The target is a PIN-like domain-containing protein from Gammaproteobacteria, and the binder is a nanobody. Its site on the target spans several strands, the neighboring helices and some loops.

Target sequence: MEKETWCFIDFENLPSALEYAIGNNYARILVFLGSQQKINIDLTKLTKVEVIQIEGVGKNNLDFHLIYYLGKCQINAGNHVDFAVFSKDTGWDRLIKFIQKEGRTCQRITRTTGSLKKAVPKAKLVPKANLVPNANLPIDVQAILEKLNNMNKAQRPKRVDRLTNHLQSIIRSLETTKTANQIVDIFKQQGLISVDGDSKVTYTI

Starting nanobody: QLQLVESGGGLVQAGGSMRLSCAASRNIIDYTMGWHRQAPGKQRELVAKILGWLPHAADSVKGRFTISRDNTKNTVYLQMNSLKVEDTAVYYCAALNIFDGDPYWGQGTQVTVSS

Here is the predicted structure of the unmutated complex.
């Protein structure tokens, strides 16, 4: 899939970011408004713009909600997606470094004129981990799961015999005494996959 | 994964009213819901959308069309009043997941406004 960038705009902090982002090549523009703010734009003509109006008042209320949305997007967005956070608040920089350690390209943008400046280094390529820590799995099973999760989602085996063959290939590169069938059983027991009556595999991960 | 089914379309005289419904197969709280339309020979256009409780309507239908949602019924509505022949189109329900950006479309329902 082609790379794309989603931007997250703290409209209270950096309102000029919206006009700037509309004029640039962002795939999605998520604008966060406080409860007392209004935006006068025809959103039916700007289909890539989503306005999220945050209810309530309080110190840093918008920031806390924006962080919540950013975290859910981090979990759910595809690996082809990069993030840009539009805010003058340097308090974002530690969180952005953490997101980068998870393997997501992410930068804070503070200037909305001239050339964009990237405030962060290249993201390290880290295999996308399962959203739920698998700490209750044996270490060798965790390693196998990690290799399976590094596959493109569309190329994951869709039938149990193909999954078993793929697992046999993974197992040959690891030090484990478990068979591919045992691994499939563990994945089923832990709710990481399900297999229907036609041997079709559905992944919950 | 999300299934959307439109209903309520049909034939109506100019000046009349019609209400479209879109039933979703699962909870829609984390989705931007919208209505698009496509007239013959024209590009599909966004008519109205709603995220949370904040509705938006295109200028061409503002004041005449109202989008609303009922999250307890997983349903989105488009109330269309003062219908014009120009509103004749196939109307599609659309959903966009806020967190993964995945779009979902219904199969469409025909609305025909006769003079």
């Amino acid at each position: 899939m082609e790379k794309e960038t989603w931007c997250f705009i703290d409209f209270e902090n950096l309102p000029s970011a919206l006009e700037y982002a509309i004029g640039n090549n962002y795939a999605r523009i998520l604008v966060f408004l406080g409860s007392q703010q209004k935006i006068n734009i025809d959103l039916t003509k700007l289909t890539k713009v989503e306005v999220i109006q945050i209810e309530g008042v309080g110190k840093n209320n918008l920031d806390f909600h924006l962080i919540y949305y950013l975290g859910k997007c981090q979990i759910n967005a595809g690996n082809h997606v990069d993030f840009a956070v539009f805010s003058k608040d340097t308090g974002w920089d530690r969180l952005i470094k953490f997101i980068q350690k998870e393997g997501r390209t992410c930068q804070r943008i503070t200037r909305t004129t001239g050339s964009l400046k990237k405030a962060v280094p290249k993201a390290k390529l880290v295999p996308k981990a399962n959203l739920v820590p698998n700490a209750n799995l044996p270490i060798d099973v965790q390693a196998i799961l990690e290799k399976l999760n590094n596959m493109n989602k569309a190329q994951r085996p869709k039938r149990v015999d193909r999954l078993t063959n793929h697992l046999q290939s993974i197992i040959r590169s690891l030090e484990t005494t478990k068979t591919a069938n045992q691994i499939v059983d563990i994945f089923k027991q832990q709710g990481l996959i399900s297999v229907d009556g036609d041997s079709k595999v559905t992944y919950t991960i | 994964q999300l299934q959307l089914v439109e209903s309520g379309g049909g034939l109506v005289q100019a000046g009349g009213s019609m209400r479209l419904s879109c039933a979703a197969s699962r909870n829609i709280i984390d989705y931007t819901m919208g209505w698009h339309r496509q007239a013959p020979g024209k590009q599909r256009e966004l008519v109205a959308k709603i995220l949370g409780w904040l509705p938006h309507a295109a200028d061409s239908v503002k004041g005449r069309f109202t989008i609303s949602r009922d999250n307890t019924k997983n349903t989105v509505y488009l109330q269309m009043n003062s219908l014009k022949v120009e509103d004749t189109a196939v109307y599609y329900c659309a959903a966009l997941n806020i967190f993964d950006g995945d779009p979902y479309w219904g199969q469409g329902t025909q609305v025909t406004v006769s003079s």

All structures and outcomes here come from computation, with nothing measured in the lab. Numbering is sequential along each chain. Each variant is built on the current lead, the best design so far, and compared with it.

What happens with F to D at position 99? This CDR3 phenylalanine rests against a target helix, touching Y69, K72, C73 and N76. The modelled interaction gets far weaker, with no reliable placement of the nanobody, so F99 stays. A small, charged aspartate probably cannot cover the surface that the ring does.

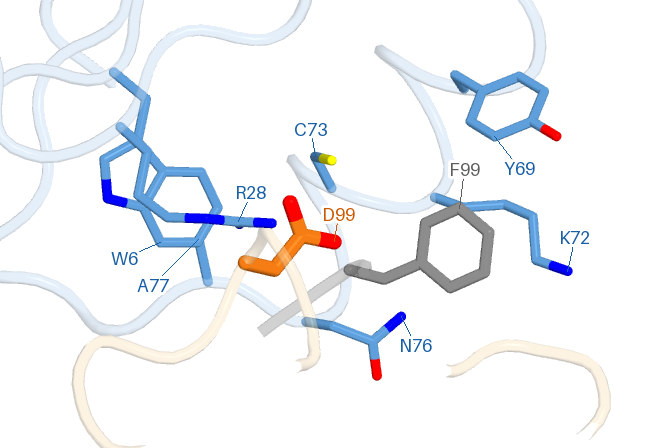
F to D at position 99, with the old side chain gray, the new one orange, and target residues including Y69, K72, C73 and N76 blue. Each close-up shows one of several predicted models, with close polar atoms joined by dashes; the discussion ignores those that don't recur across predictions.

Does A to S at position 57 matter? This CDR2 alanine only grazes the target's D42 and T44. The computed interaction is essentially unchanged, so the start remains the current lead. Serine grazes the same pair, apparently finding no use for its hydroxyl.

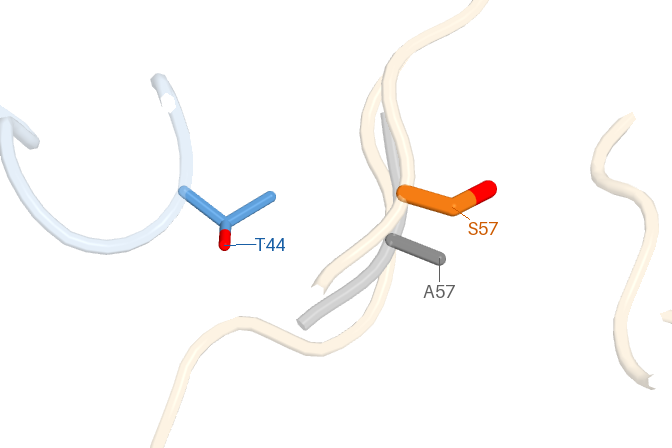
A to S at position 57, beside the target's T44.

How about L to Y at position 51 with G to Q at position 52? In CDR2, the leucine touches the target's I52, while the glycine has no consistent partner. The pair is computed to be favorable and becomes the current lead. Y51 keeps the I52 contact and reaches the target's Y69, adding packing and a hydrogen bond, while Q52 just brushes Y69. Elsewhere, the binder's L54 gains the target's Q53, and I98 trades Y69 for E50. The longer, hydroxyl-tipped tyrosine is a plausible cause, though neither mutation is tested alone.

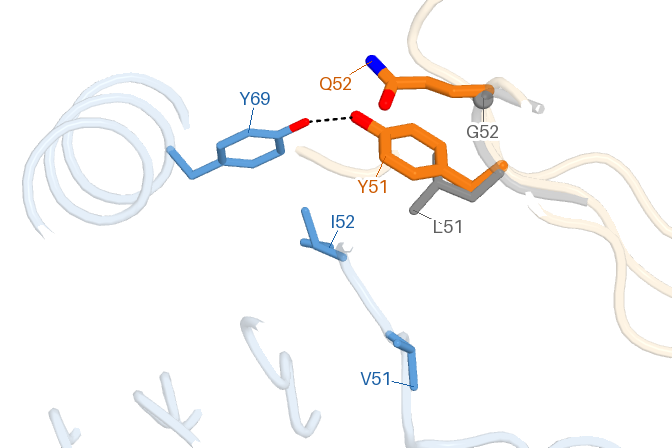
L to Y at position 51 and G to Q at position 52, with the target's V51, I52 and Y69.

What does I to Y at position 98 do? This CDR3 isoleucine lies against the target's E50, and its backbone hydrogen-bonds to the target's R28. The mutation is computed to be strongly unfavorable and is dropped. No dependable complex emerges, perhaps because the spot needs isoleucine's particular branched, hydrophobic shape.

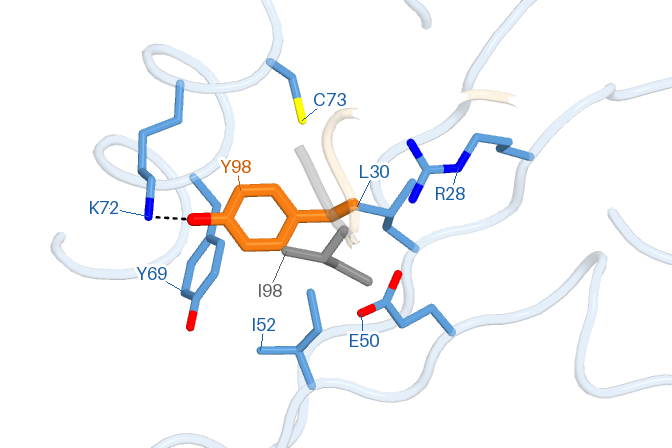
I to Y at position 98, near the target's R28, L30, E50 and Y69.

What follows from K to N at position 49 with H to I at position 56? Both original CDR2 residues touch the target's L43, and the lysine also forms a salt bridge with the target's E50 and a hydrogen bond to its V49 backbone. The modelled interaction gets much weaker, and the current lead stays. Without a trustworthy structure, losing the lysine's charge and reach is a reasonable suspect, but position 56 may contribute.

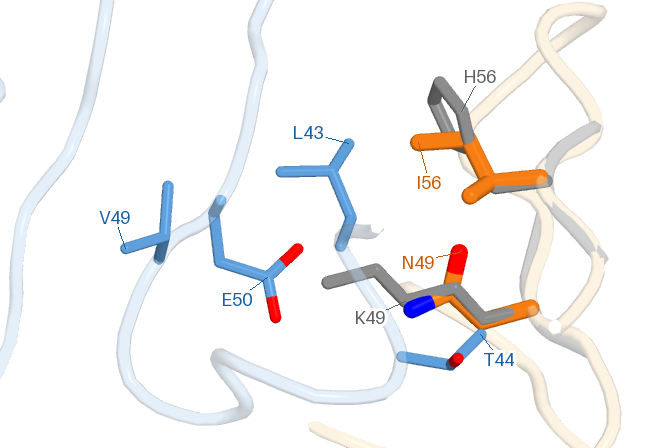
K to N at position 49 and H to I at position 56, with the target's L43, T44, V49 and E50.

What if L to W at position 54, I to T at position 98 and F to L at position 99 come together? On the target, the leucine touches Q53, the isoleucine R28 and E50, and the phenylalanine the helix carrying Y69. The set is computed to be highly unfavorable and is discarded. Its placement is uncertain. Shrinking both CDR3 side chains may remove needed packing, although the tryptophan could also interfere.

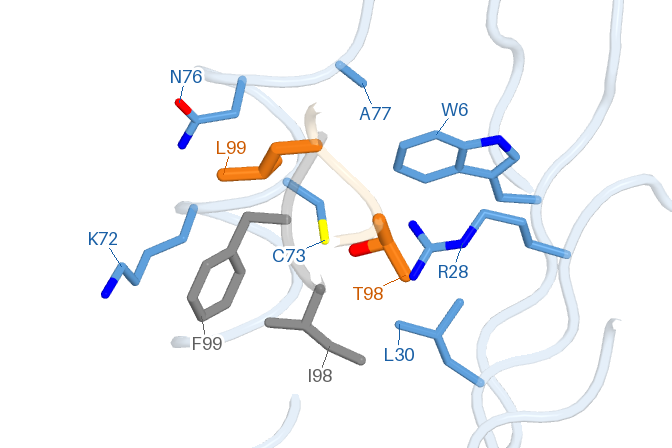
I to T at position 98 and F to L at position 99, near the target's R28, L30, K72, C73 and N76.

How does CDR2 respond to W to Y at position 53, L to T at position 54 and P to V at position 55? The tryptophan contacts the target's E55, the leucine its Q53, and the proline nothing consistently. Predicted strength stays about level, and the current lead is kept. The nanobody shifts, with Y53 still against E55 and V55 still free, while T54 touches the target's V51 and hydrogen-bonds to the Q53 backbone. The binder's D59 and I98 gain packing on the target's D42 and Y69, respectively. This stretch seems to allow different arrangements of similar worth.

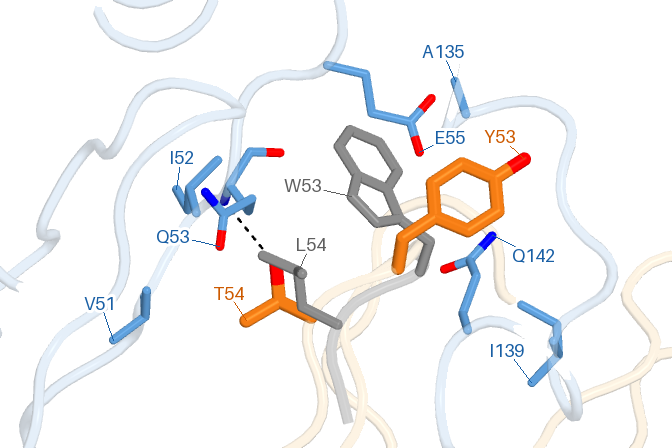
W to Y at position 53 and L to T at position 54, near the target's V51, I52, Q53 and E55.

And W to N at position 53 alone, replacing the ring that lies against the target's E55? The modelled interaction gets stronger, making this variant the current lead. N53 has no lasting contact with the target, so the contacts do not explain the gain.

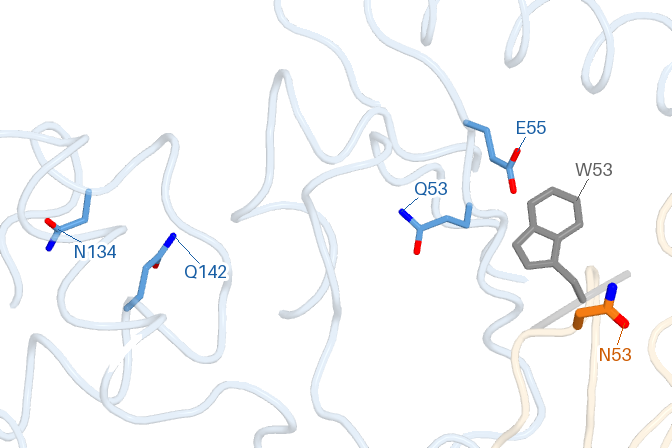
W to N at position 53, with the target's Q53, E55, N134 and Q142.

What comes of Q to F at position 52 with I to R at position 98? The glutamine now hydrogen-bonds to the backbone of the target's Q53, and the isoleucine touches the target's E50 and Y69 while keeping its backbone bond to R28. The result is a far weaker modelled interaction, and neither mutation is kept. No clear binding mode remains. Arginine may sit poorly near the target's positively charged R28 and K72, and phenylalanine lacks glutamine's hydrogen-bonding group.

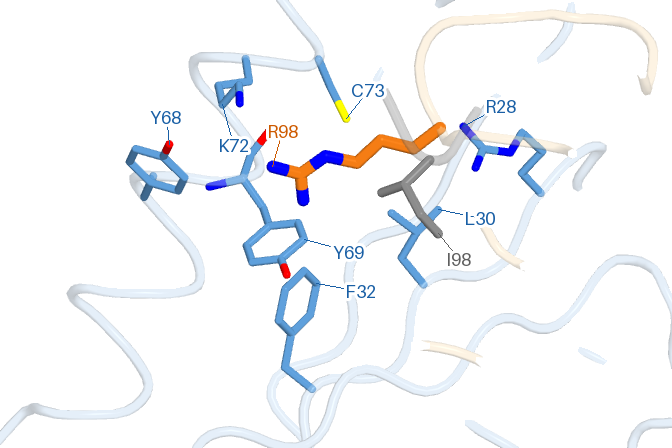
I to R at position 98, near the target's R28, L30, Y69 and K72.

What about F to L at position 99 by itself? The ring still meets the target's Y69, K72, C73 and N76. This mutation is computed to be very unfavorable, so F99 stays. The nanobody cannot be placed with confidence. Taken with the aspartate result, this suggests that the helix needs the ring's size and flat shape as well as its hydrophobicity.

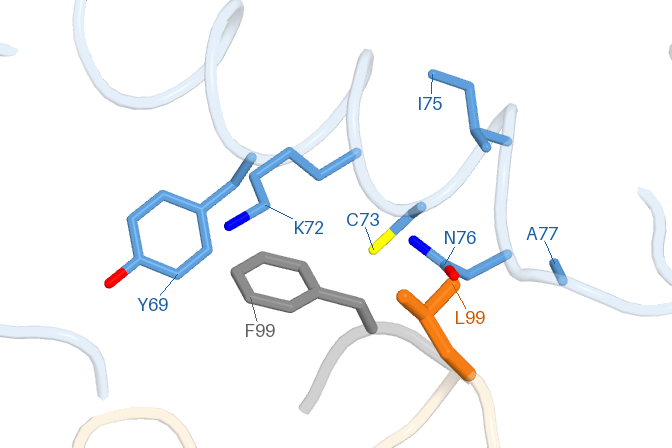
F to L at position 99, facing the target's Y69, K72, C73 and N76.

Where do L to V at position 96 and G to H at position 101 take the design? In CDR3, the leucine rests on the target's E50, and the glycine skims its W6 and R28. The modelled interaction weakens sharply, and the pair is set aside. There is no convincing complex to inspect, but valine may fall short of E50, or histidine may crowd the loop.

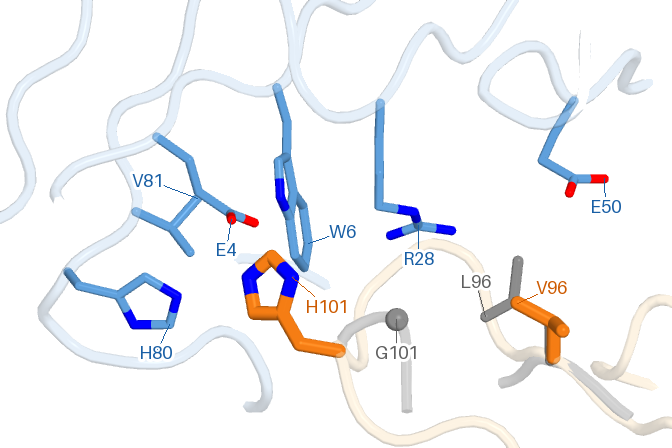
L to V at position 96 and G to H at position 101, near the target's W6, R28 and E50.

How do L to F at position 54 and I to M at position 98 fare? The leucine contacts the target's Q53, and the isoleucine its R28, E50 and Y69. A much weaker modelled interaction rules this variant out. Its position on the target is unresolved. Flexible methionine may be a poor substitute for isoleucine's branched shape, though the phenylalanine could share the blame.

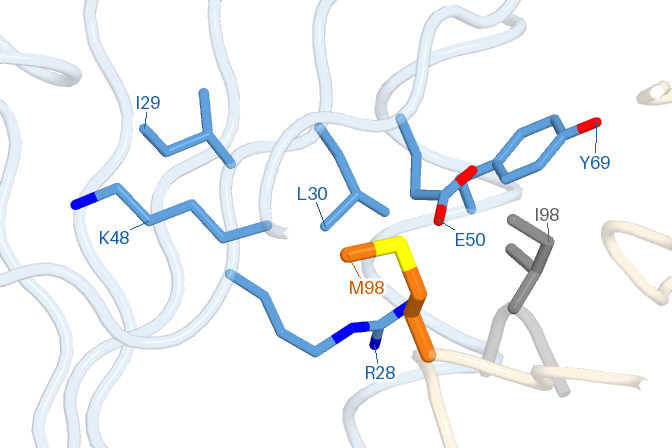
I to M at position 98, near the target's R28, L30, E50 and Y69.

What is the effect of D to E at position 30, D to R at position 100 and G to E at position 101? In CDR1, D30 forms a salt bridge with the target's K72. In CDR3, D100 touches the target's N76, and G101 lies lightly against W6 and R28. The combination is computed to be unfavorable, leaving the current lead in place. In a shifted pose, E30 keeps the salt bridge and R100 adds a hydrogen bond to N76. E101 presses against W6 but approaches the target's E4, and repulsion between the two acids may outweigh the gains.

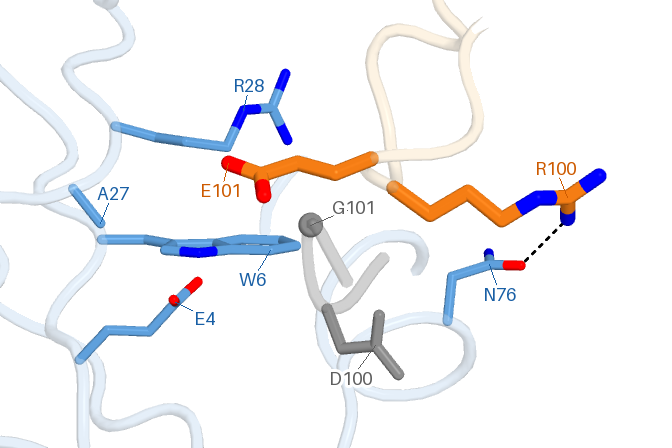
D to R at position 100 and G to E at position 101, with the target's E4, W6, R28 and N76.

What about L to F at position 54, F to Y at position 99 and G to I at position 101? On the target, the original residues meet Q53, the Y69 helix and, lightly, W6 and R28, respectively. The modelled interaction gets far weaker, and the variant is dropped. With no reliable structure the cause is unclear, but the added hydroxyl or either bulkier side chain could disturb a close fit.

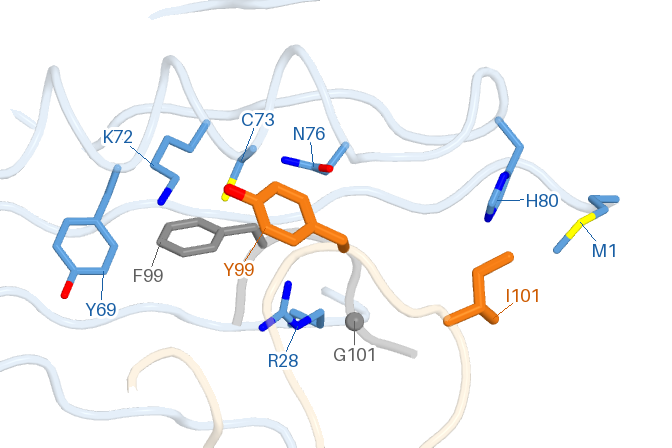
F to Y at position 99 and G to I at position 101, near the target's R28, Y69, K72, C73 and N76.

What happens with T to S at position 32, H to L at position 56 and N to H at position 97? The CDR1 threonine both presses on and hydrogen-bonds to the target's E50, the histidine touches its L43, and the CDR3 asparagine grazes its R28. The set is computed to be favorable and becomes the current lead. As the nanobody shifts, S32 keeps only the hydrogen bond, H97 still grazes R28, and both L56 and L54 settle against the target's V51. The binder's Q52 switches its hydrogen bond from Q53 to Y69, and K49 leaves L43. Hydrophobic packing around V51 may explain the gain, but no mutation is isolated.

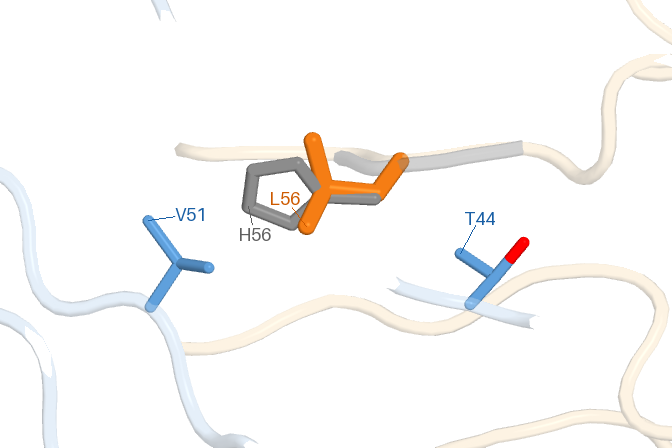
H to L at position 56, with the target's T44 and V51.

This variant is the best overall, with a far stronger modelled interaction than the start and a confidently predicted interface. Its mutations give it S32, Y51, Q52, N53, L56 and H97.

Final nanobody: QLQLVESGGGLVQAGGSMRLSCAASRNIIDYSMGWHRQAPGKQRELVAKIYQNLPLAADSVKGRFTISRDNTKNTVYLQMNSLKVEDTAVYYCAALHIFDGDPYWGQGTQVTVSS

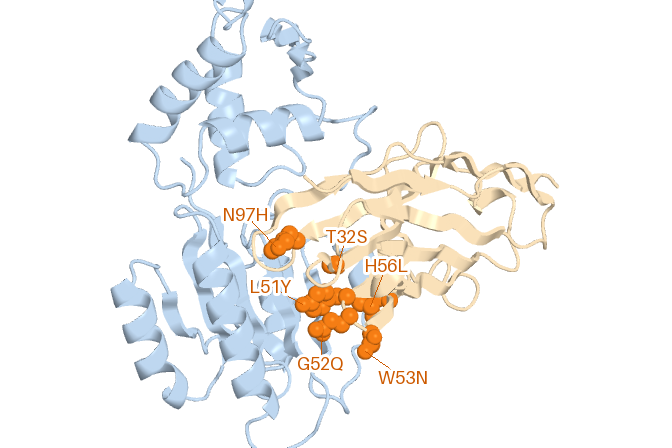
The whole final complex, with the target pale blue, the binder pale orange, and side chains that differ from the start as orange spheres.

For this target, the predictions favor a CDR3 with phenylalanine at 99 against the Y69 helix and isoleucine at 98 beside the target's R28 and E50. They also favor surrounding E50 with a lysine at binder position 49, a small hydroxyl at 32 and a leucine at 96. In CDR2, the best model uses Y51 and Q52 to hydrogen-bond to the target's Y69 and leucines at 54 and 56 to cover its V51, while asparagine does better than tryptophan at 53. The predictions argue against replacing I98 or F99, even with similar residues. Less certainly, since these mutations only appear alongside others, they discourage removing K49 or adding bulk or negative charge at G101.